# Shaping a nanobody interface against a DUF3224 protein

The target was a DUF3224 domain-containing protein from Pseudoalteromonas: MSKFTIESWQENDVMKGKNTQASLRSAVIKKHYVGVLQGTSVTHYSLYYLPNGSATFTGIEVFTGQYQASEGSISLLHEGLFEHGEAKGALTVIEGSGTEQLKTISGTAHFCAGEQKEHELHTHFSL

The starting binder was a nanobody (VHH): QVQLQESGGGLVQPGGSLRLSCAASGTTSGLAWMGWYRQAPGKERELVASIFGEGGTSYAESVEGRFTISRDNVKNTLYLQMNSLKPEDTAMYYCRDFISGSWGQGTQVTVSS

Predicted complex (target, then binder):
Amino acid sequence: MSKFTIESWQENDVMKGKNTQASLRSAVIKKHYVGVLQGTSVTHYSLYYLPNGSATFTGIEVFTGQYQASEGSISLLHEGLFEHGEAKGALTVIEGSGTEQLKTISGTAHFCAGEQKEHELHTHFSL
Amino acid sequence: QVQLQESGGGLVQPGGSLRLSCAASGTTSGLAWMGWYRQAPGKERELVASIFGEGGTSYAESVEGRFTISRDNVKNTLYLQMNSLKPEDTAMYYCRDFISGSWGQGTQVTVSS
């Protein structure tokens, strides 16, 4: 289990919705992790906002630092949803993306944040 | 360190309006993911409204259509516009920064004839 903080969140228009239409935006989000993951990451999201205020997002996160004292980088594919005041994400390690001591890294991760207490990433990785 | 300070509460008649403000300081990510909670005496704190990124919003069913969450990134301030207030809306209202997990100290809203 790892805790994270978001250090920056920058969004840009990709396609503006008109009136009550959906909109597509991009976001660059930088994070700091402590715990099983120790380091920083940059995530690039595609965010699709519906008129009702829900959002679907997908993207790629590149983490740099340590996983259980092993040094390297990990790239993660995100599938996520914001709905009912909560953000949920399912993450998959991109096969072949690991570097240094993490070359063979694989697995999944998930988070659910919002009404929950803390920003926690639950990792299920294998080397 | 994120610090949050609510204001704008008070005593109002049923059917009236109030606008709550939450001034934020010390944030590094702005107000990208924020919410308003309320707690009535003897009840658990409940999420009333939230704002997620530039286009995400969520409202509790009990306030939908009456309350509007918004923010001003220049002033670093989150707002809750509360219209058509009911006695059931009487509570202490808190803002929360979901990114840091920080809470404000709250502002009281009392709706009574």

All structures and outcomes described here came from model predictions, not from experiments. Residues are numbered sequentially along each chain, not by an antibody scheme.

The site spanned several target strands and their adjoining loops. The binder's first complementarity-determining region (CDR1) lay against target Ser8 and Trp9, and also reached target Phe82 and Ala113. CDR2 covered target Phe57, Phe82 and Ala87 and extended to a polar area around target Glu11, Arg25 and Tyr49. CDR3 met target Ile6 and the stretch from Gly114 to His119. Each round edited the baseline, meaning the best design up to that point.

## The surfaces around target Phe82 and Trp9

Round 1 introduced p.Trp33Phe, and predicted binding went up. In CDR1, binder Trp33 had rested on target Phe82, Ala87, Ala113, Gly114 and His119. Phenylalanine gave up target His119, kept the rest and added target Glu86. Elsewhere, binder Phe52 reached target Ala55, and binder Ile99 reached target Phe4. The smaller ring may have let the neighbouring loops settle closer. The edit was carried forward.

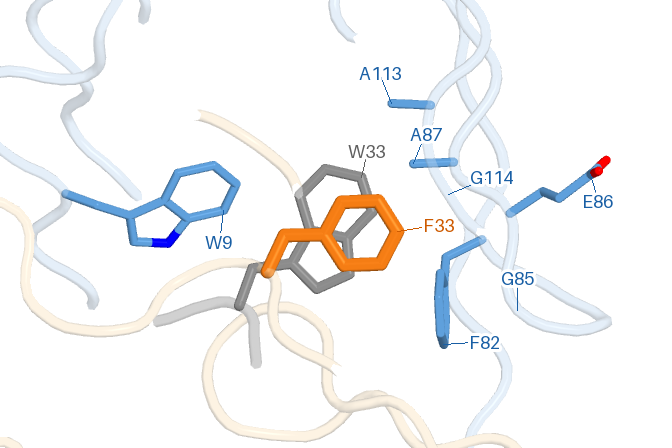
The p.Trp33Phe edit is shown with the old side chain gray, the new one orange, and target residues including Phe82, Ala87 and Ala113 blue. Only one of the repeated predictions is pictured each time, with dashes for its possible hydrogen bonds; some don't hold up in repeat predictions, and the text doesn't count them.

Round 2 examined p.Gly53Met/p.Thr57Gln, which enhanced modelled binding. Binder Gly53 had only grazed the target, whereas methionine lay against target Trp9, Ile29 and Leu47. Binder Gln57 kept threonine's main-chain hydrogen bond to target Gly53. Target Trp9 also exchanged its contact with binder Phe52 for contacts with binder Glu54 and Arg71. Filling a hydrophobic space was a plausible benefit, although neither CDR2 edit was tested alone. Both entered the baseline.

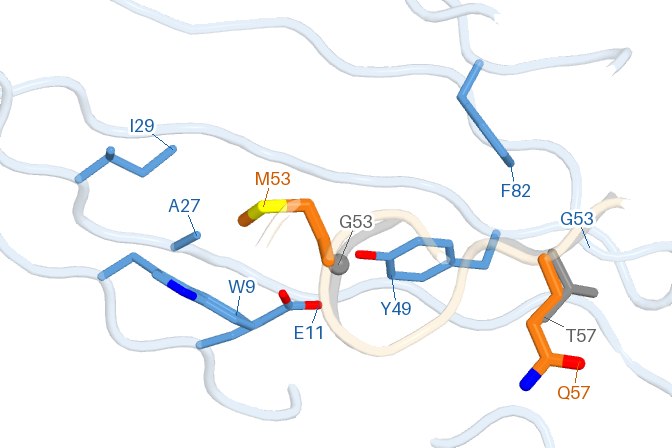
The p.Gly53Met/p.Thr57Gln edits appear beside target Trp9, Ile29 and Gly53.

## CDR3 and CDR2 along the target's loops

In round 3, the interaction made by the p.Arg96Pro variant lost predicted strength against the baseline. Binder Arg96, in CDR3, had hydrogen-bonded to the backbone of target Glu115, while proline made no lasting contact. Proline cannot donate a hydrogen bond and also restricts the main chain, so either property could have contributed. Arginine stayed.

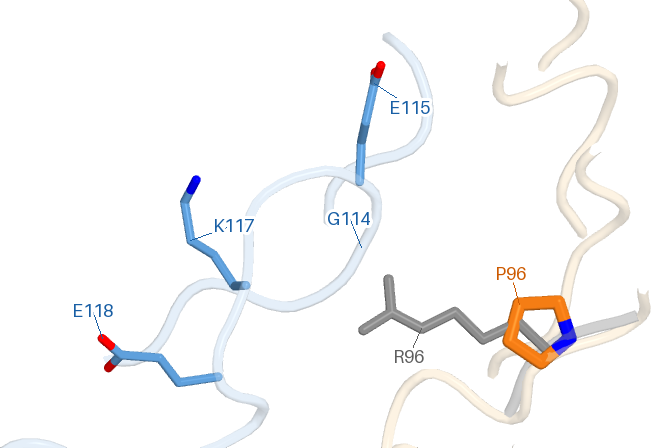
The p.Arg96Pro edit is drawn with target Gly114, Glu115 and Lys117.

In round 4, p.Phe52Val/p.Ser58Tyr/p.Ser100Gly/p.Gly101His was predicted to make the nanobody a far looser binder. The variant could not be placed reliably on the target. In the baseline, binder Phe52 had covered target Ala55, Phe57, Phe82 and Ala87, and binder Ser58 had hydrogen-bonded to the backbone of target Gly85. Binder Ser100 and Gly101 had merely brushed target Glu118, making the CDR2 edits the likelier causes. None was kept.

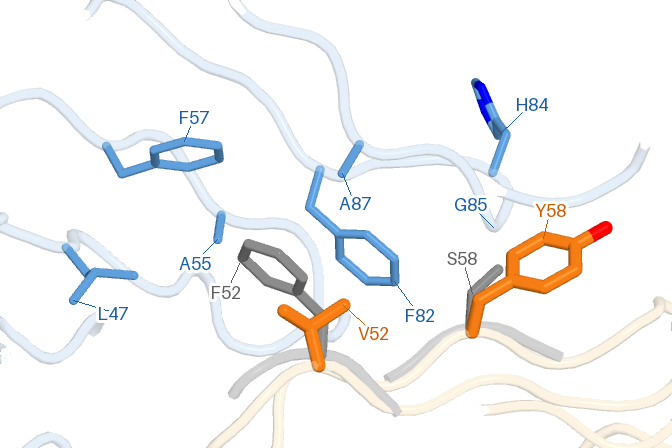
The p.Phe52Val/p.Ser58Tyr edits are overlaid on the earlier pose near target Phe57, Phe82 and Gly85.

In round 5, the binder bearing p.Gln57Ile performed about like the baseline in the prediction. The hydrogen bond to target Gly53 persisted, although binder Phe52 lost touch with target Ala55. That bond joined two backbones, which probably explained why threonine, glutamine and isoleucine all supported it. The baseline retained glutamine.

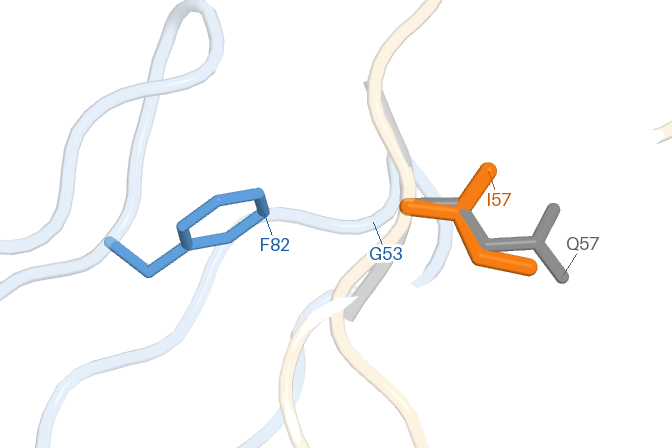
The p.Gln57Ile edit is shown with target Gly53 and Phe82.

## The target strand around Trp9 and its neighbours

Round 6 tested p.Ser29Ala, a neutral edit for predicted binding. In CDR1, binder Ser29 had touched target Ile6. Alanine added target Glu7 and Ser8, and its backbone hydrogen-bonded to target Trp9. The extra contacts did not explain the unchanged outcome, and the edit was not adopted.

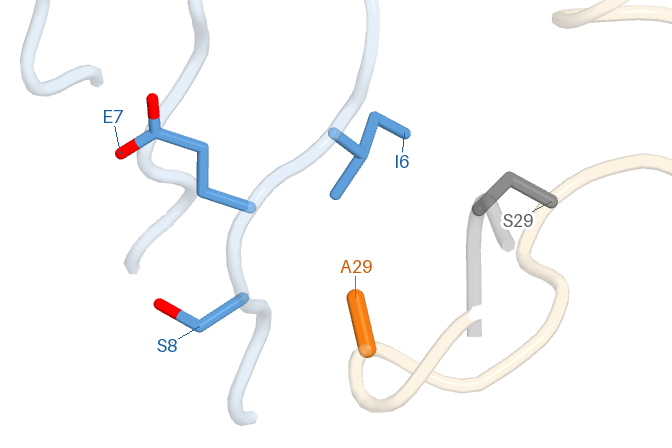
The p.Ser29Ala edit appears beside target Ile6, Glu7 and Ser8, with the old binder laid onto the new pose.

Round 7 combined p.Ser29Asp/p.Glu54Met/p.Gly55Arg/p.Ile99Tyr, and computed binding went up. Binder Asp29 lay against target Ser8 and formed a main-chain hydrogen bond with target Trp9. Binder Met54 preserved glutamate's packing on target Trp9, Glu11 and Arg25, removed a negative charge beside that Glu11, and made a backbone hydrogen bond to target Tyr49.

Where binder Gly55 had made little contact, arginine formed a salt bridge with target Asp13 and leaned on target Tyr49 and Arg25, despite the latter's like charge. Binder Tyr99 kept isoleucine's contacts with target Phe4, Ile6 and His119 and added Ala113. Better charge matching and fuller packing were reasonable explanations, but no single edit could be credited. All four were carried forward.

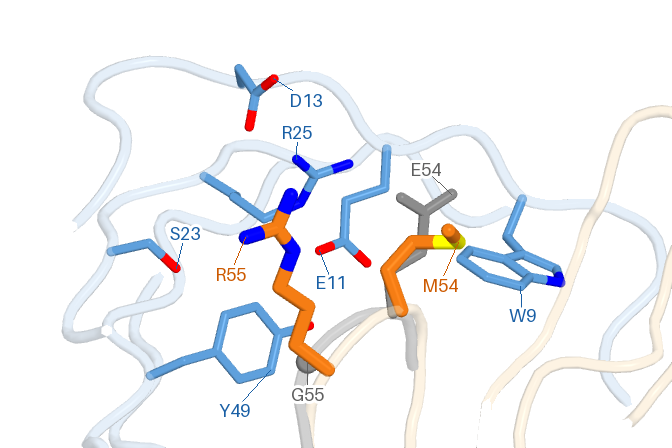
The p.Glu54Met/p.Gly55Arg edits are drawn with target Glu11, Asp13, Arg25 and Tyr49.

## CDR2 over target Phe57, Phe82 and Ala87

Round 8 examined p.Leu31Ala/p.Phe52Gln/p.Arg55Ser/p.Phe98Tyr, which greatly diminished predicted binding. No dependable complex emerged. The edits put a polar amide in place of the binder's Phe52 ring and removed the salt-bridge partner of target Asp13. Binder Leu31 had only skimmed target Trp9, while binder Phe98 had covered target Gly114 and Glu115. The effects could not be separated, and the baseline stood.

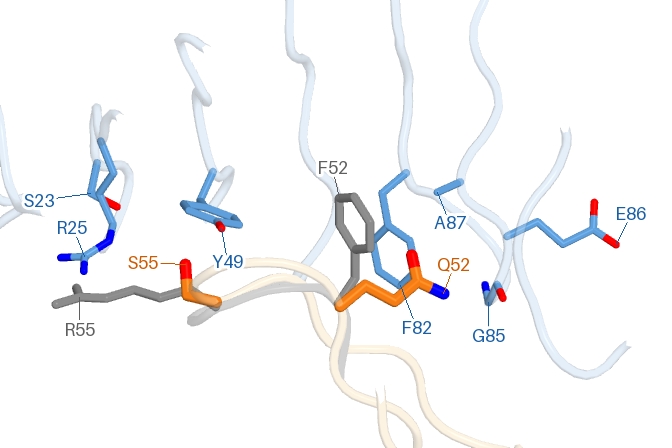
The p.Phe52Gln/p.Arg55Ser edits are superimposed on the earlier pose with target Arg25, Tyr49 and Phe82.

In round 9, the modelled interaction of the p.Phe52Leu variant lost much of the baseline's strength. This edit alone left the binder without a trustworthy placement. Leucine is hydrophobic too, so the patch formed by target Phe57, Phe82 and Ala87 appeared to need something more specific, probably the reach and flat face of a phenyl ring. Phenylalanine remained.

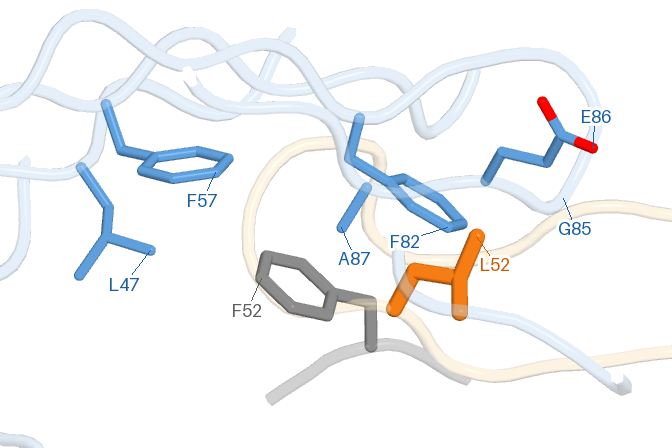
The p.Phe52Leu edit is laid onto the earlier pose among target Phe57, Phe82 and Ala87.

In round 10, p.Phe52Met/p.Gly56Met gave what was expected to be a far looser binder. Its position on the target was unresolved. Flexible methionine may have substituted poorly for the ring, or added bulk may have crowded the spot where binder Gly56 had lightly touched target Tyr49, Gly53 and Phe82. Both edits were dropped.

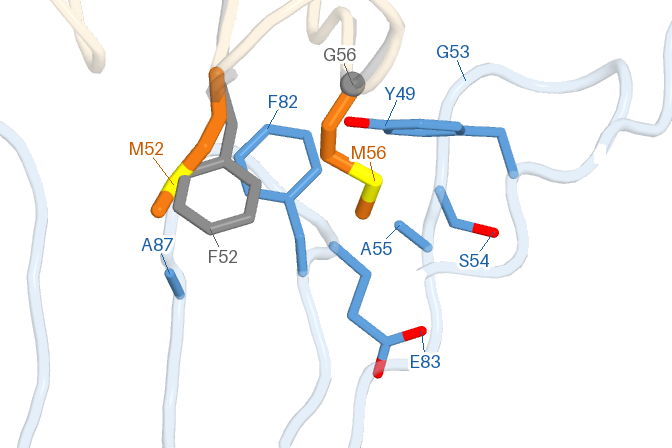
The p.Phe52Met/p.Gly56Met edits are overlaid on the earlier pose beside target Tyr49, Gly53 and Phe82.

## The CDR3 contacts and the polar flank

In round 11, the binder bearing p.Ser58Gly/p.Tyr99Ile underperformed the baseline in the prediction. Binder Gly58 lost serine's hydrogen bond to target Gly85 and most of its contact with target Phe82. Binder Ile99 held target Phe4 and Ile6 but not Ala113 or His119. New backbone hydrogen bonds from CDR1 to target Trp9 apparently did not compensate. Neither edit was retained.

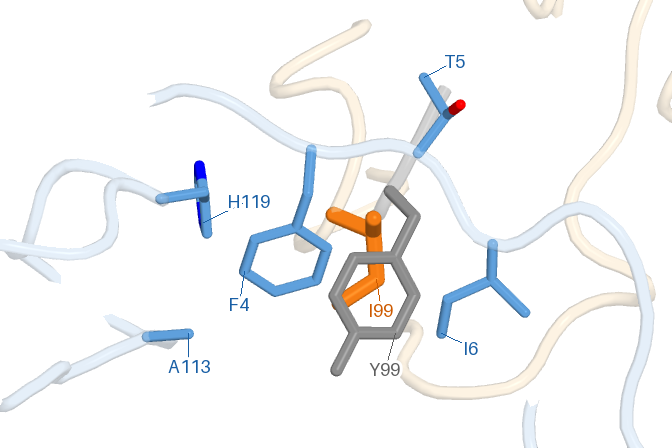
The p.Tyr99Ile edit is shown with target Phe4, Ile6, Ala113 and His119.

Round 12 tested p.Gly30Asn/p.Arg55Ile/p.Gln57Thr/p.Tyr99Leu, a downgrade to predicted binding. Binder Asn30 gained packing against target Trp9, and binder Thr57 preserved the main-chain bond to target Gly53. However, binder Ile55 lost the salt bridge to target Asp13 while still touching target Arg25 and Tyr49, and binder Leu99 fell short of target Ala113. These losses may have outweighed the gain. The baseline was unchanged.

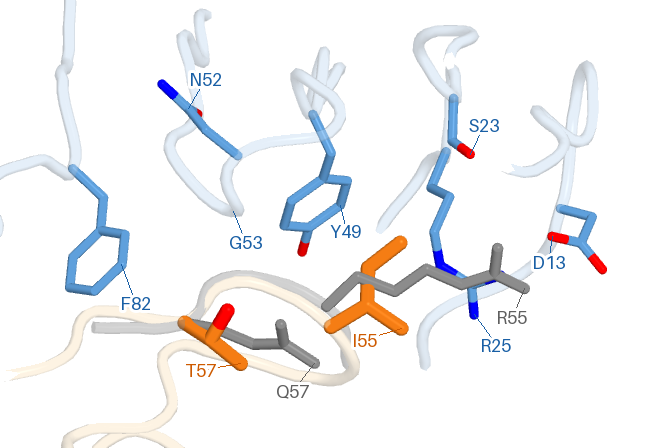
The p.Arg55Ile/p.Gln57Thr edits appear with target Asp13, Arg25, Tyr49 and Gly53.

Round 13 introduced p.Phe33Trp/p.Arg55Gly, and computed binding went down sharply. No reliable binding mode was found. The pair enlarged the ring facing target Phe82 and removed the charge facing target Asp13. Both residues had been accommodated in the starting design, so the earlier contacts did not fully explain the size of the drop. The pair was set aside.

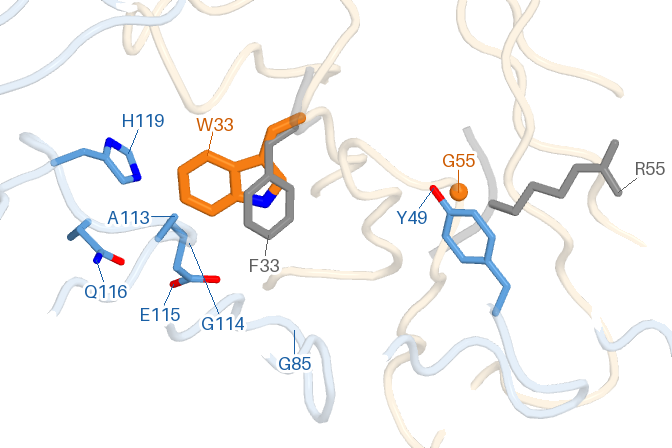
The p.Phe33Trp/p.Arg55Gly edits are placed on the earlier pose near target Tyr49, Ala113 and Gly114.

Round 14 examined p.Phe98Leu, which diminished modelled binding. In CDR3, binder Phe98 had spanned target Gly114 and Glu115, whereas leucine reached only the glycine. The hydrogen bond from binder Arg96 to target Glu115 also disappeared. The broad ring may therefore have helped hold CDR3 against this target loop, and it stayed in the baseline.

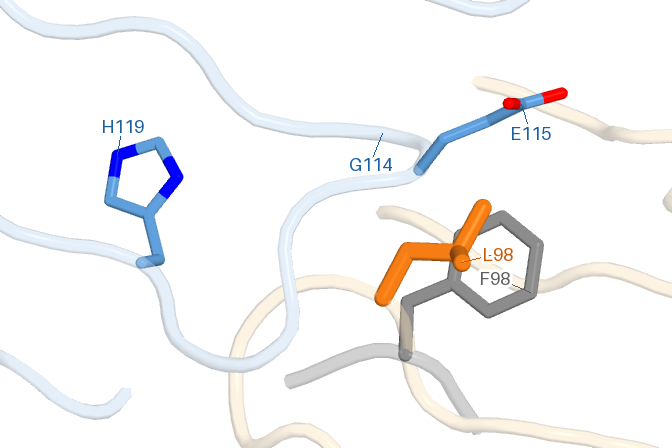
The p.Phe98Leu edit is drawn beside target Gly114, Glu115 and His119.

## The centre of the site and target Gly85

In round 15, the p.Ala32Leu/p.Phe52Trp/p.Gly56Ser/p.Tyr99Ala variant lost a great deal of predicted strength against the baseline. Its contacts were too uncertain to interpret. The edits enlarged binder Ala32 beside target Trp9, enlarged binder Phe52 and Gly56 near target Phe82, and removed the ring that had covered target Phe4 and Ile6. Crowding and lost packing were both possible causes. None was carried forward.

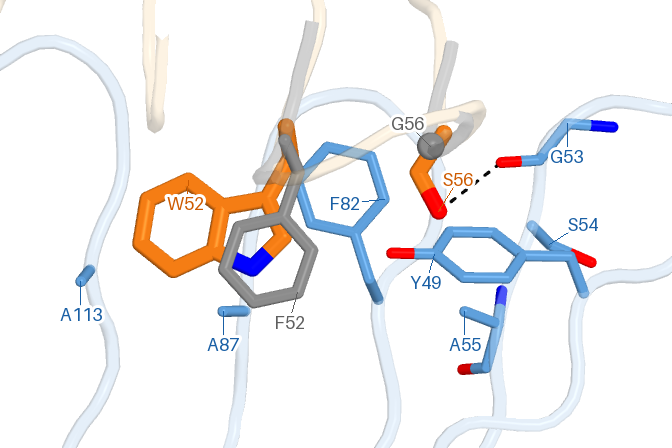
The p.Phe52Trp/p.Gly56Ser edits are shown with target Tyr49, Ala55, Phe82 and Ala87.

In round 16, p.Ser50Arg was predicted to make the nanobody a far looser binder. Binder Ser50, in CDR2, had made only glancing contact with target Phe82 and Gly85, yet its replacement left no convincing complex. A long, charged side chain probably could not be accommodated there, suggesting that even a lightly engaged position could have little room to spare. Serine was kept.

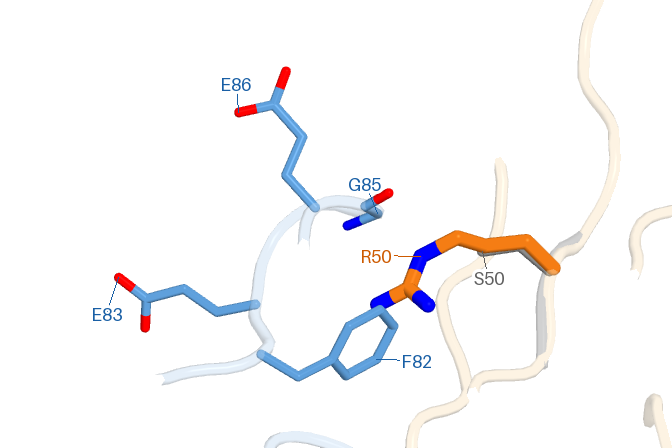
The p.Ser50Arg edit is superimposed on the earlier pose beside target Phe82, Gly85 and Glu86.

In round 17, the binder bearing p.Phe52Leu/p.Met53Ile/p.Arg55Trp/p.Phe98Trp fell far short of the baseline in predicted binding. It had no dependable orientation on the target. Leucine at binder position 52 had produced such a result alone in round 9. Little could thus be learned about branching beside target Trp9 and Ile29, or about tryptophans facing target Asp13 and Gly114. The baseline stood.

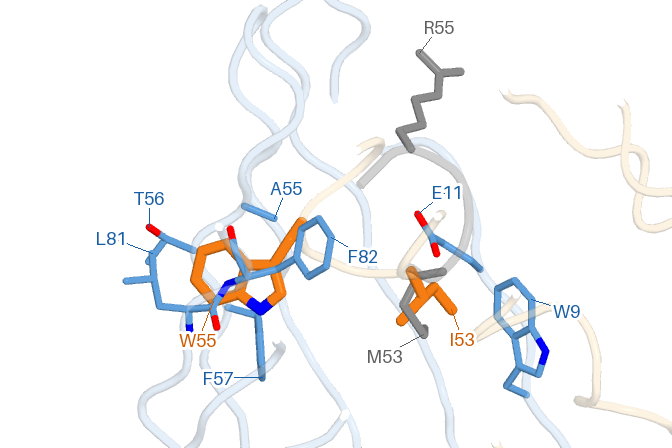
The p.Met53Ile/p.Arg55Trp edits are overlaid on the earlier pose with target Trp9, Glu11, Phe57 and Phe82.

Round 18 tested p.Phe33Tyr, a downgrade to computed binding. Tyrosine kept the packing against target Phe82, Ala113 and Gly114 and added a hydrogen bond to the backbone of target Gly85, but binder Ser58 lost contact with target Phe82. The new bond may not have repaid the cost of fitting and desolvating a hydroxyl group. Like round 1, this suggested a preference for the smaller, plain ring, which was retained.

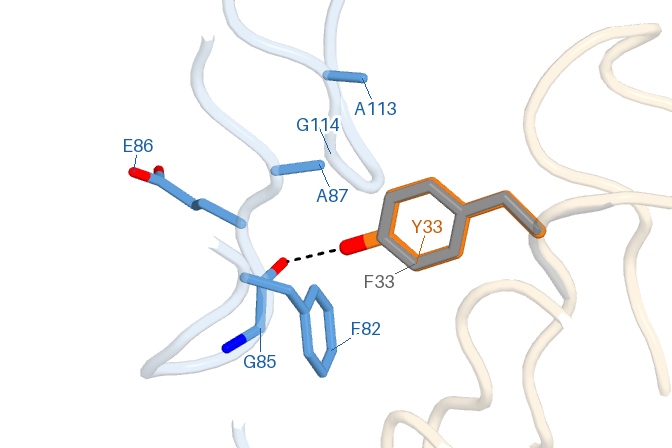
The p.Phe33Tyr edit appears among target Phe82, Gly85, Ala113 and Gly114.

## The whole interface

The best design overall emerged in round 7 and carried p.Ser29Asp/p.Trp33Phe/p.Gly53Met/p.Glu54Met/p.Gly55Arg/p.Thr57Gln/p.Ile99Tyr. It was predicted to bind far better than the starting nanobody, and its interface was modelled with confidence.

Its sequence was: QVQLQESGGGLVQPGGSLRLSCAASGTTDGLAFMGWYRQAPGKERELVASIFMMRGQSYAESVEGRFTISRDNVKNTLYLQMNSLKPEDTAMYYCRDFYSGSWGQGTQVTVSS

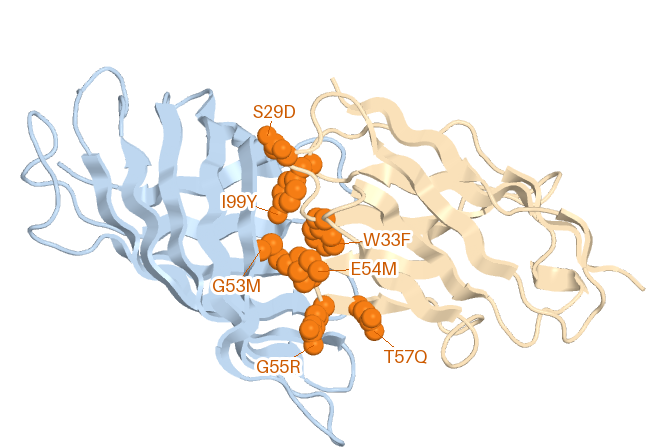
The final complex is shown with the target pale blue, the binder pale orange, and side chains that differ from the start as orange spheres.

The predictions favoured closely fitted aromatic residues on the binder: Phe52 over target Phe57, Phe82 and Ala87, Phe33 against target Phe82 and Ala113, and Phe98 along target Gly114 and Glu115. Single edits supported each of these, as well as a hydrogen-bonding Arg96 and a small Ser50 in the binder.

Evidence from combined edits favoured binder Met53 and an uncharged Met54 around target Trp9 and Glu11, binder Arg55 opposite target Asp13, binder Ser58 beside target Gly85, and binder Tyr99 across target Phe4 and Ile6. Binder positions 29 and 57 hydrogen-bonded through their backbones and tolerated different side chains.

The changes to avoid in the binder, according to the predictions, were replacement of Phe52, a larger or hydroxylated ring at position 33, arginine at 50, proline at 96 and leucine at 98.